Scientist: The site includes a tryptophan in a loop, just beyond another in a helix, on an N-acetyltransferase domain-containing protein from Paenibacillus.

The target is: MLNTIQVTSNDESFLYDLYASTRAAEITAWGWDAAVTNAFLHMQWTAQKRSYEAQYPDAGHFIILYNELRVGRVMYGITAKEIQLIDIALLPESRNQGIGTLMIRSLQSGEGLLMTQPIRLSVLQHNPAKRLYERLGFTSVGSNGLYENMIWFNE

The starting minibinder is: MKLSDEQKIFNIMTQIMQLFENFQNFLAAKDHKNKKKNLEKIIKKIEELLEELEELAKNGSPDLKIVLKGFKKRFKKLEEEGEEEEQ

Backbone model:
């Protein structure tokens, strides 16, 4: 049902389209034409990709499969003390179906890991995903103005 | 290569987008104390960030120059909406 596979070069256009889908509401609200929209998305995607590669060179990057269909991606790193959830995103049509909950609960249970570990993440201040994390037991541990840092402890 | 310049551009763009949203939320709020003063602060911060982005765009990519035009066009519309609220 829910599964993850490692990202390969064959997933590049899917990942770009997924990224673009996460920015669609902003683009619509601003009324930009296609030229400005395409330039913006390309710059932001390139910057995010390079930033993640520089900051998290050893992180795992996975396609989320639900019923064998590509529905999203997840990126996380594992240290001796914690899981760093770097990014998770779902296609719009796959949201609000419990898939995000299943993915986070899989990490919380330690599925495919030696043992359960605390999970740390950063989320933009107004990102709706924050409510999901709170429902799943994450709590705030600070903010840097743009991002809120959250952690979940295995009891 | 300057990863810090790309990160700086990304952060500036993110901040401008958040300020656009904050401006619209303040503009839509009806009985907001100090509304005019808050809107003026947001406008001033957007102006500062756009100036910084414009400096980066002088030797930046064509995409950055295109996006800068888009931000300036949106900012002009926000200023006009703020002036209409005051009248």
């Amino acid at each position: 049902m829910l599964n993850t596979i490692q990202v390969t070069s064959n997933d590049e256009s899917f990942l770009y389209d997924l990224y673009a889908s996460t920015r669609a509401a902003e683009i619509t609200a601003w009324g930009w034409d296609a030229a400005v929209t395409n330039a913006f998305l390309h710059m932001q995607w390139t910057a995010q990709k390079r930033s993640y590669e520089a900051q998290y060179p050893d992180a795992g990057h996975f396609i989320i499969l639900y019923n064998e269909l590509r529905v999203g991606r997840v990126m996380y790193g594992i240290t001796a003390k914690e899981i760093q959830l770097i990014d998770i995103a779902l296609l719009p049509e796959s949201r609000n179906q419990g898939i995000g909950t299943l993915m986070i609960r899989s990490l919380q249970s330690g599925e495919g890991l030696l043992m359960t570990q605390p999970i740390r993440l950063s989320v933009l201040q107004h990102n709706p995903a924050k409510r999901l994390y709170e429902r799943l037991g994450f709590t705030s541990v600070g903010s840097n103005g743009l991002y809120e840092n959250m952690i979940w402890f295995n009891e | 290569m300057k990863l810090s310049d790309e990160q700086k551009i990304f952060n500036i763009m993110t901040q401008i987008m958040q300020l656009f949203e904050n401006f619209q939320n303040f503009l839509a709020a009806k009985d907001h104390k100090n509304k005019k003063k808050n809107l003026e602060k947001i406008i001033k911060k957007i102006e500062e960030l756009l100036e910084e982005l414009e400096e980066l765009a002088k030797n930046g990519s064509p995409d950055l120059k295109i996006v800068l035009k888009g931000f300036k066009k949106r900012f002009k519309k926000l200023e006009e909406e703020g002036e209409e609220e005051e009248q």

Colleague: The binder meets it with helices 1 and 3. All structures and changes in binding here are computed, with nothing measured.

Scientist: If the binder carried Phe10→Pro/Phe71→Trp, would binding suffer?

Colleague: Yes, it is predicted to. Phe10 rests against target Gln44 and Ala47, and Phe71 against Trp32, but the variant cannot be placed reliably. Proline may disrupt helix 1, though either substitution could be responsible.

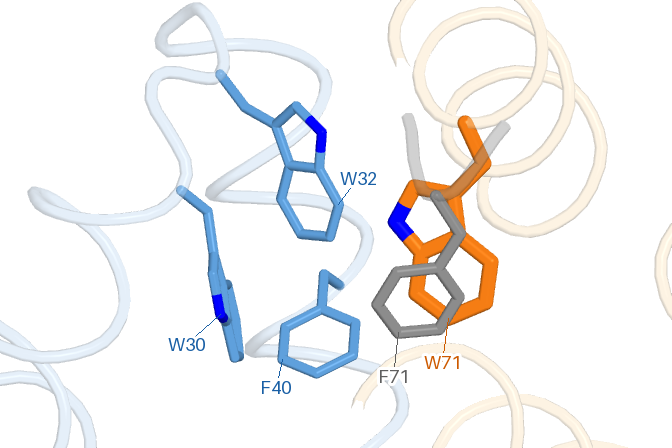
Phe71→Trp beside target Trp30, Trp32 and Phe40, with the old side chain gray, the new one orange and target residues blue. These views use one predicted model apiece and draw its polar contacts as dashes; the discussion ignores those that don't recur across predictions.

Scientist: Does Arg74→Tyr gain or lose affinity against the starting design?

Colleague: It gains predicted affinity and becomes the current lead. On helix 3, arginine only grazes target Trp30 and Trp32, whereas tyrosine settles against Trp30. A flat ring probably suits that aromatic surface better than a flexible, charged chain.

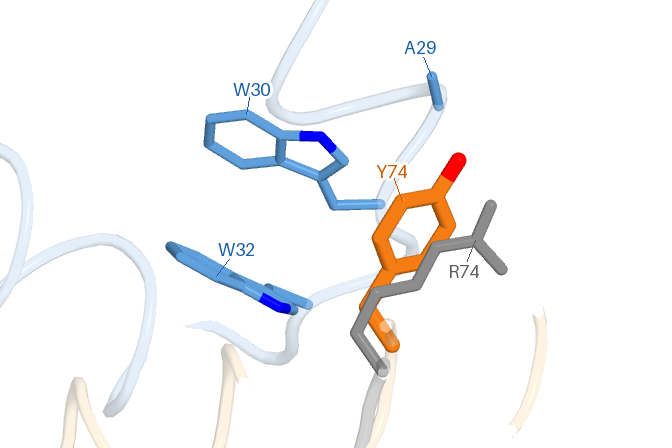
Arg74→Tyr with target Ala29, Trp30 and Trp32.

Scientist: Tell me if Gln15→Trp/Tyr74→Trp compromises binding.

Colleague: Yes, modelled binding is compromised. Position 15, on helix 1, loses its hold on target Leu146. Trp74 reaches both target tryptophans, but binder Gly70 loses its backbone hydrogen bond to Trp32, which may offset the extra contact.

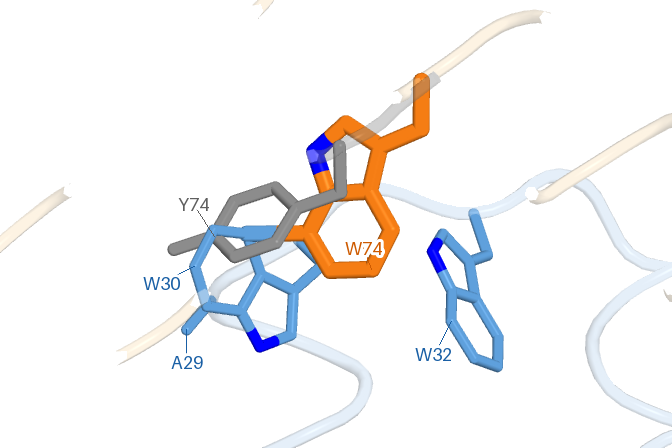
Tyr74→Trp with target Ala29, Trp30 and Trp32.

Scientist: Is Phe10→Tyr/Ile66→Met harmful or helpful?

Colleague: Helpful, the predictions say, and both join Tyr74 in the current lead. Tyr10 keeps the ring's contacts with target Gln44, Ala47 and Gln48, adding a hydrogen bond to Gln48. On helix 3, Met66 keeps target Val36 and trades Ala39 for Ala35. The credit cannot be divided.

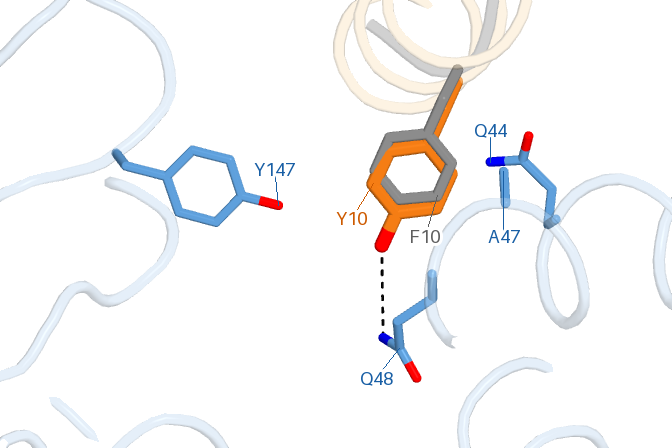
Phe10→Tyr with target Gln44, Ala47, Gln48 and Tyr147.

Scientist: What's the effect of Val67→Tyr/Tyr74→Met?

Colleague: Negative, and strongly so in the model. Val67 nestles among target Trp32, Ala39 and Phe40; tyrosine instead meets Val36, Phe40 and Met43. Met74 keeps Trp30 but loses Ala29. The whole binder shifts, perhaps because a ring is too bulky at 67.

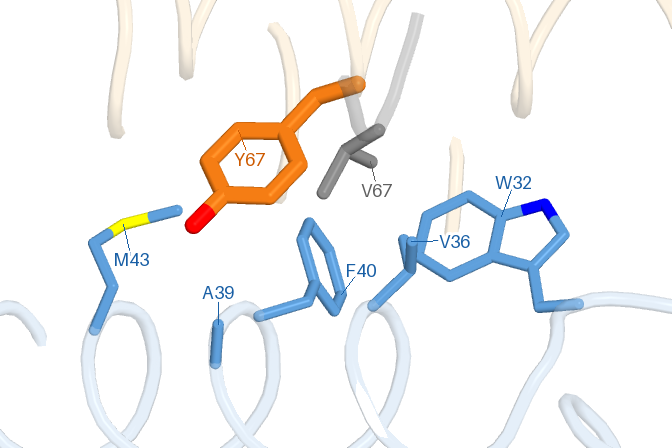
Val67→Tyr with target Trp32, Val36, Ala39, Phe40 and Met43.

Scientist: Identify the impact of Phe71→Tyr on binding strength.

Colleague: Predicted strength falls sharply. In the current lead, Phe71 touches target Trp30, Trp32 and Phe40; tyrosine keeps only Trp32, which binder Val67 loses. An added hydroxyl is the sole difference, so this aromatic cluster seems to demand a close, nonpolar fit.

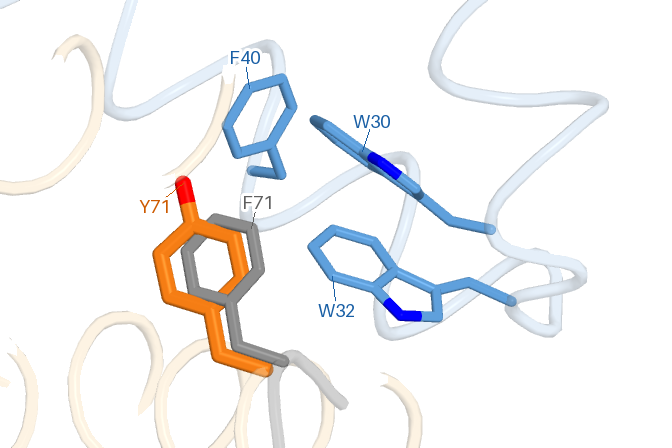
Phe71→Tyr with target Trp30, Trp32 and Phe40.

Scientist: Would binding suffer with Gln7→Leu/Phe20→Val?

Colleague: Yes, a decline is expected. Both sit on helix 1. Leu7 still touches target Ser51 but cannot make glutamine's hydrogen bonds to it and the Ala47 backbone. Val20 still meets Trp30, with a smaller side chain. This pair alone cannot show which matters.

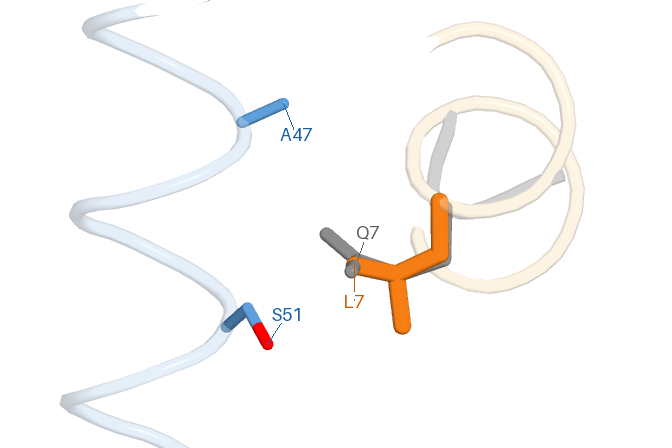
Gln7→Leu with target Ala47 and Ser51.

Scientist: Does Asp63→Trp/Phe71→Leu gain or lose affinity against the current lead?

Colleague: It loses a great deal of predicted affinity. Asp63, on helix 3, lies against target Ala39, and Phe71 fills the aromatic cluster. With bulk added at one and the ring removed at the other, no dependable binding arrangement emerges.

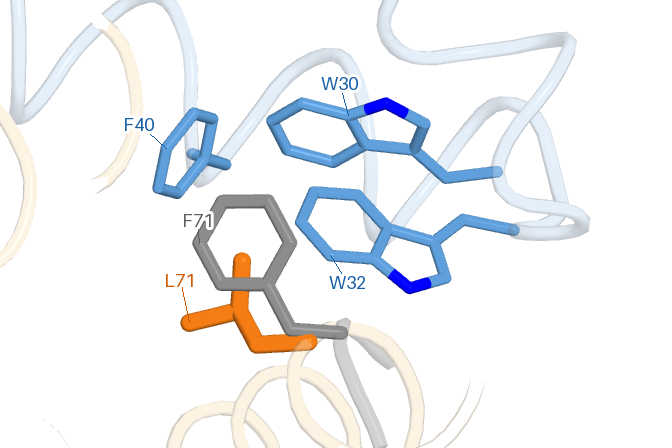
Phe71→Leu with target Trp30, Trp32 and Phe40.

Scientist: Does Leu64→Tyr/Val67→Ile compromise binding?

Colleague: Yes, severely, by the computation. Tyr64, on helix 3, meets target Met43 as leucine does, and Ile67 keeps valine's partners while adding Met43. Binder Glu6 loses target Ala47, but the contacts hardly explain so large a drop.

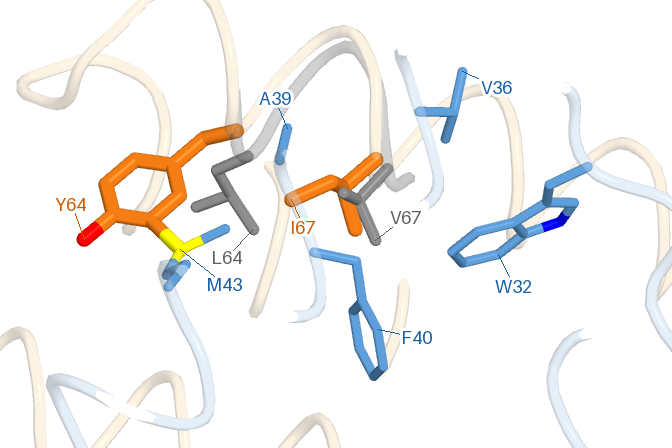
Leu64→Tyr/Val67→Ile with target Trp32, Val36, Ala39, Phe40 and Met43.

Scientist: Is Gln7→Ile harmful or helpful?

Colleague: Neither, apparently, in the model, so Gln7 stays. Isoleucine gives up the hydrogen bonds but still touches target Ser51, and binder Leu3 picks up Arg50. Those bonds look dispensable, which casts suspicion on Phe20→Val in the earlier pair.

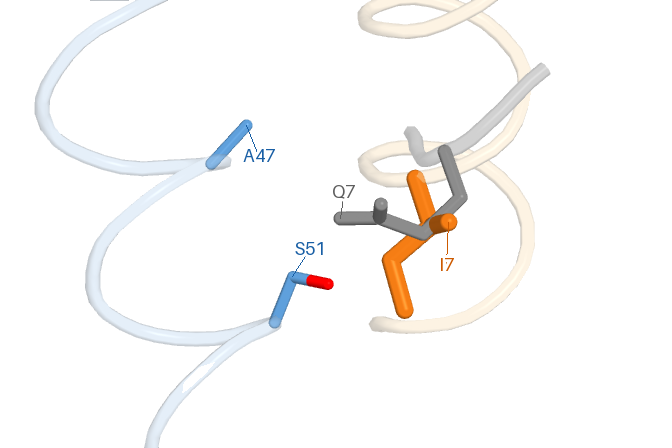
Gln7→Ile with target Ala47 and Ser51.

Scientist: What's the effect of Gln18→Asn/Phe71→Leu?

Colleague: Negative, as predicted. On helix 1, Gln18 only brushes target Leu124 and His126, while asparagine meets Leu146. Leu71 holds Trp32 but loses Trp30 and Phe40, as tyrosine does, again suggesting that phenylalanine's fit matters.

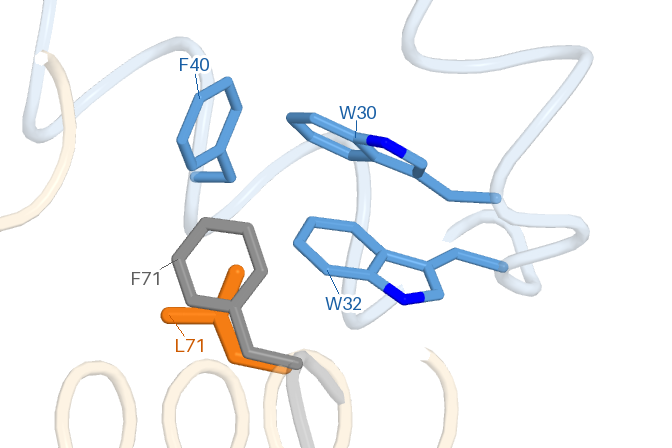
Phe71→Leu with target Trp30, Trp32 and Phe40.

Scientist: How does Glu6→Tyr affect binding strength?

Colleague: Computed strength decreases. On helix 1, Glu6 touches target Ala47 and forms a salt bridge with Arg50. Tyrosine touches both and adds Thr46, but lacks the negative charge, which is probably worth more here than extra surface.

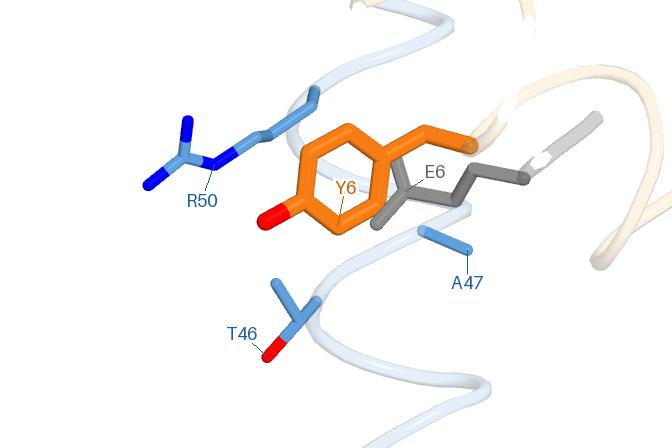
Glu6→Tyr with target Thr46, Ala47 and Arg50.

Scientist: If Phe20→Leu/Phe71→Ser were made, would binding suffer?

Colleague: Yes, badly, according to the prediction. Both phenylalanines lean on target Trp30, and Phe71 also on Trp32 and Phe40. Without them the binder finds no convincing placement, plausibly because too little remains to cover those rings.

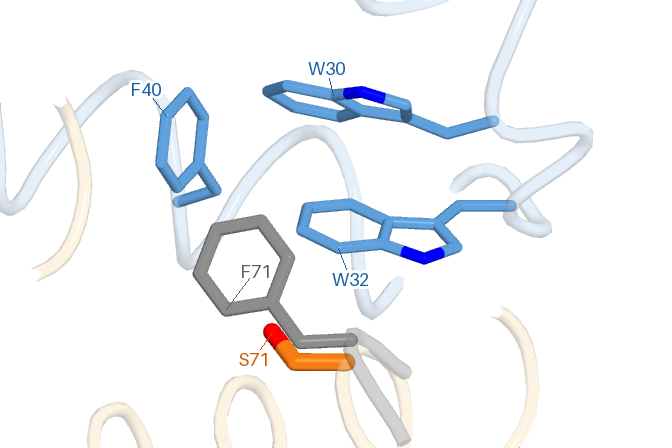
Phe71→Ser with target Trp30, Trp32 and Phe40.

Scientist: Explain whether Gln15→Phe gains or loses affinity.

Colleague: Neither; predicted affinity is conserved, and the current lead keeps Gln15. Both side chains lie against target Leu146, so a more hydrophobic residue seems to add little here.

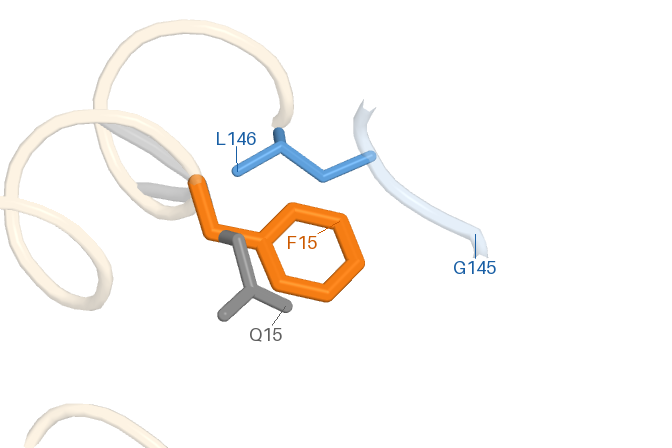
Gln15→Phe with target Gly145 and Leu146.

Scientist: Tell me if Asn22→His/Val67→Asp compromises binding.

Colleague: Yes, the predicted loss is large, and the variant's placement is uncertain. Asn22, on helix 1, scarcely reaches target His126, whereas Val67 sits among Trp32, Ala39 and Phe40. Putting a charge in those nonpolar surroundings is the likelier cause.

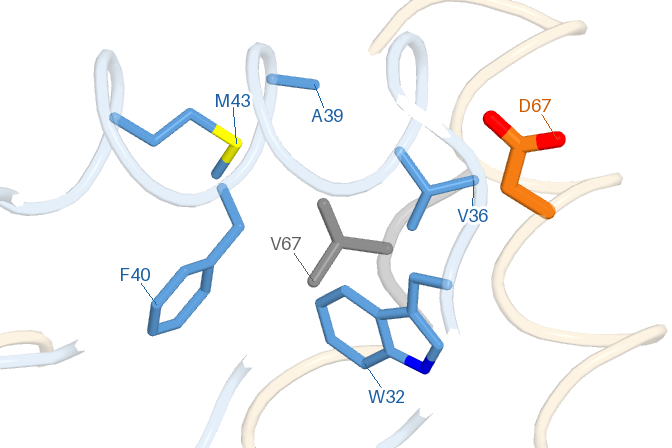
Val67→Asp, with the variant laid onto the earlier design's pose, beside target Trp32, Val36, Ala39, Phe40 and Met43.

Scientist: Is Thr14→Ile/Gln18→Val harmful or helpful?

Colleague: Very helpful in the model, and both enter the current lead. On helix 1, Ile14 keeps threonine's partners, target Leu124 and Leu146. Val18 replaces a glancing contact with packing against Leu124, Gln125 and Leu146, and binder Glu21 gains His126. Nonpolar side chains probably cover the leucines better than polar ones, though neither substitution is seen alone.

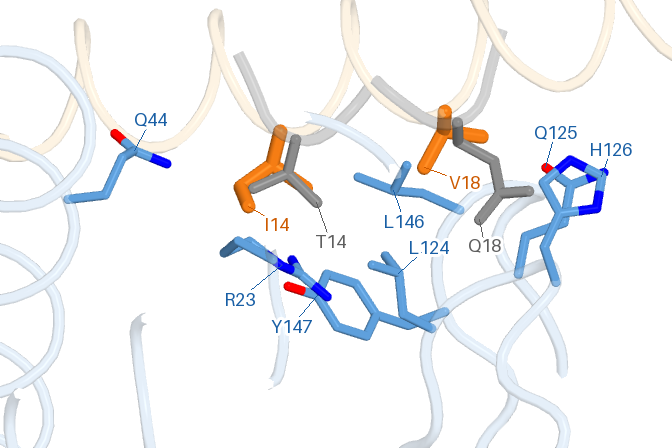
Thr14→Ile/Gln18→Val with target residues including Leu124, Gln125, His126 and Leu146.

Scientist: What does Leu64→Val do to binding?

Colleague: Its predicted effect is neutral, so Leu64 stays. Valine still reaches target Met43, and binder Val67 now does too. A smaller nonpolar residue appears sufficient.

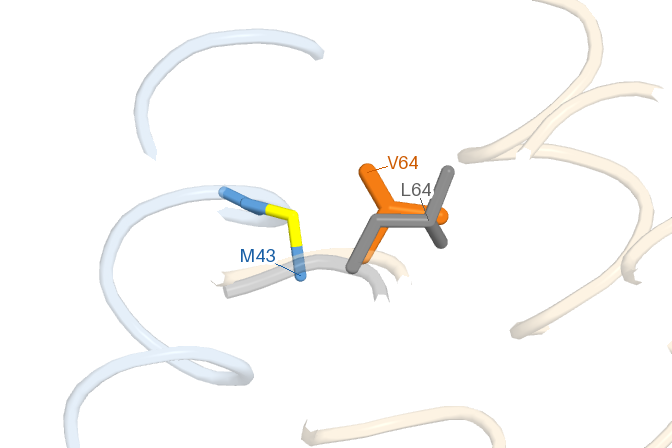
Leu64→Val with target Met43.

Scientist: Identify the impact of Glu6→Leu/Leu64→Asn.

Colleague: Expected binding strength decreases. Leu6 touches target Thr46, Ala47 and Arg50 but, like tyrosine, forfeits the salt bridge. Polar Asn64 makes only faint contact with Met43. Either loss could contribute.

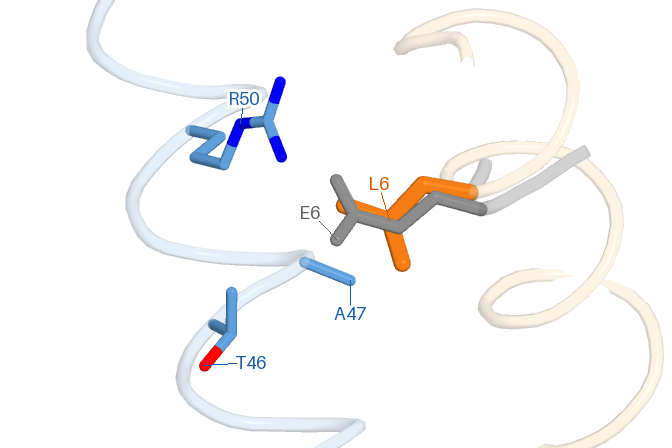
Glu6→Leu with target Thr46, Ala47 and Arg50.

Scientist: Which design comes out best overall?

Colleague: The one carrying Phe10→Tyr/Thr14→Ile/Gln18→Val/Ile66→Met/Arg74→Tyr. It is predicted to bind far better than the start, with a confidently modelled interface.

Its sequence is: MKLSDEQKIYNIMIQIMVLFENFQNFLAAKDHKNKKKNLEKIIKKIEELLEELEELAKNGSPDLKMVLKGFKKYFKKLEEEGEEEEQ

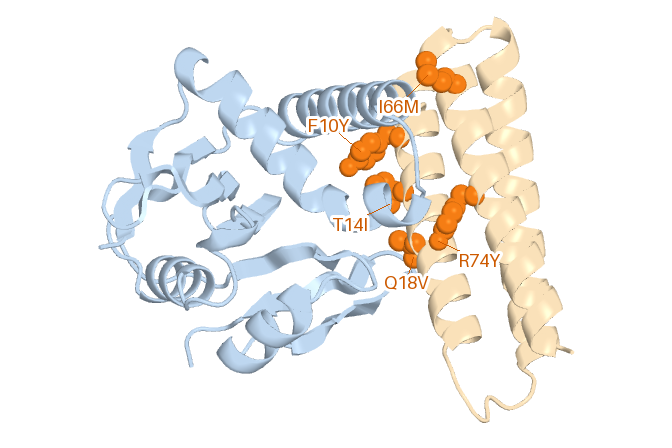
The final complex, with the target pale blue, the binder pale orange and side chains that differ from the start as orange spheres.

Scientist: So what does this target want from a binder?

Colleague: The predictions favor a close, nonpolar fit around target Trp30, Trp32 and Phe40. That means Phe71 and a small Val67, with Tyr74 and probably Phe20 against Trp30. They also favor the branched pair Ile14 and Val18 over target Leu124 and Leu146, a negative charge at 6 facing Arg50, and Tyr10 near Gln48 together with Met66 near Val36.

Binder positions 7 and 15 tolerate isoleucine and phenylalanine respectively, and 64 takes leucine or valine. Avoid replacing Phe71, even with tyrosine, or neutralizing Glu6. On less certain evidence from paired substitutions, also avoid bulk or charge at 67 and proline within helix 1.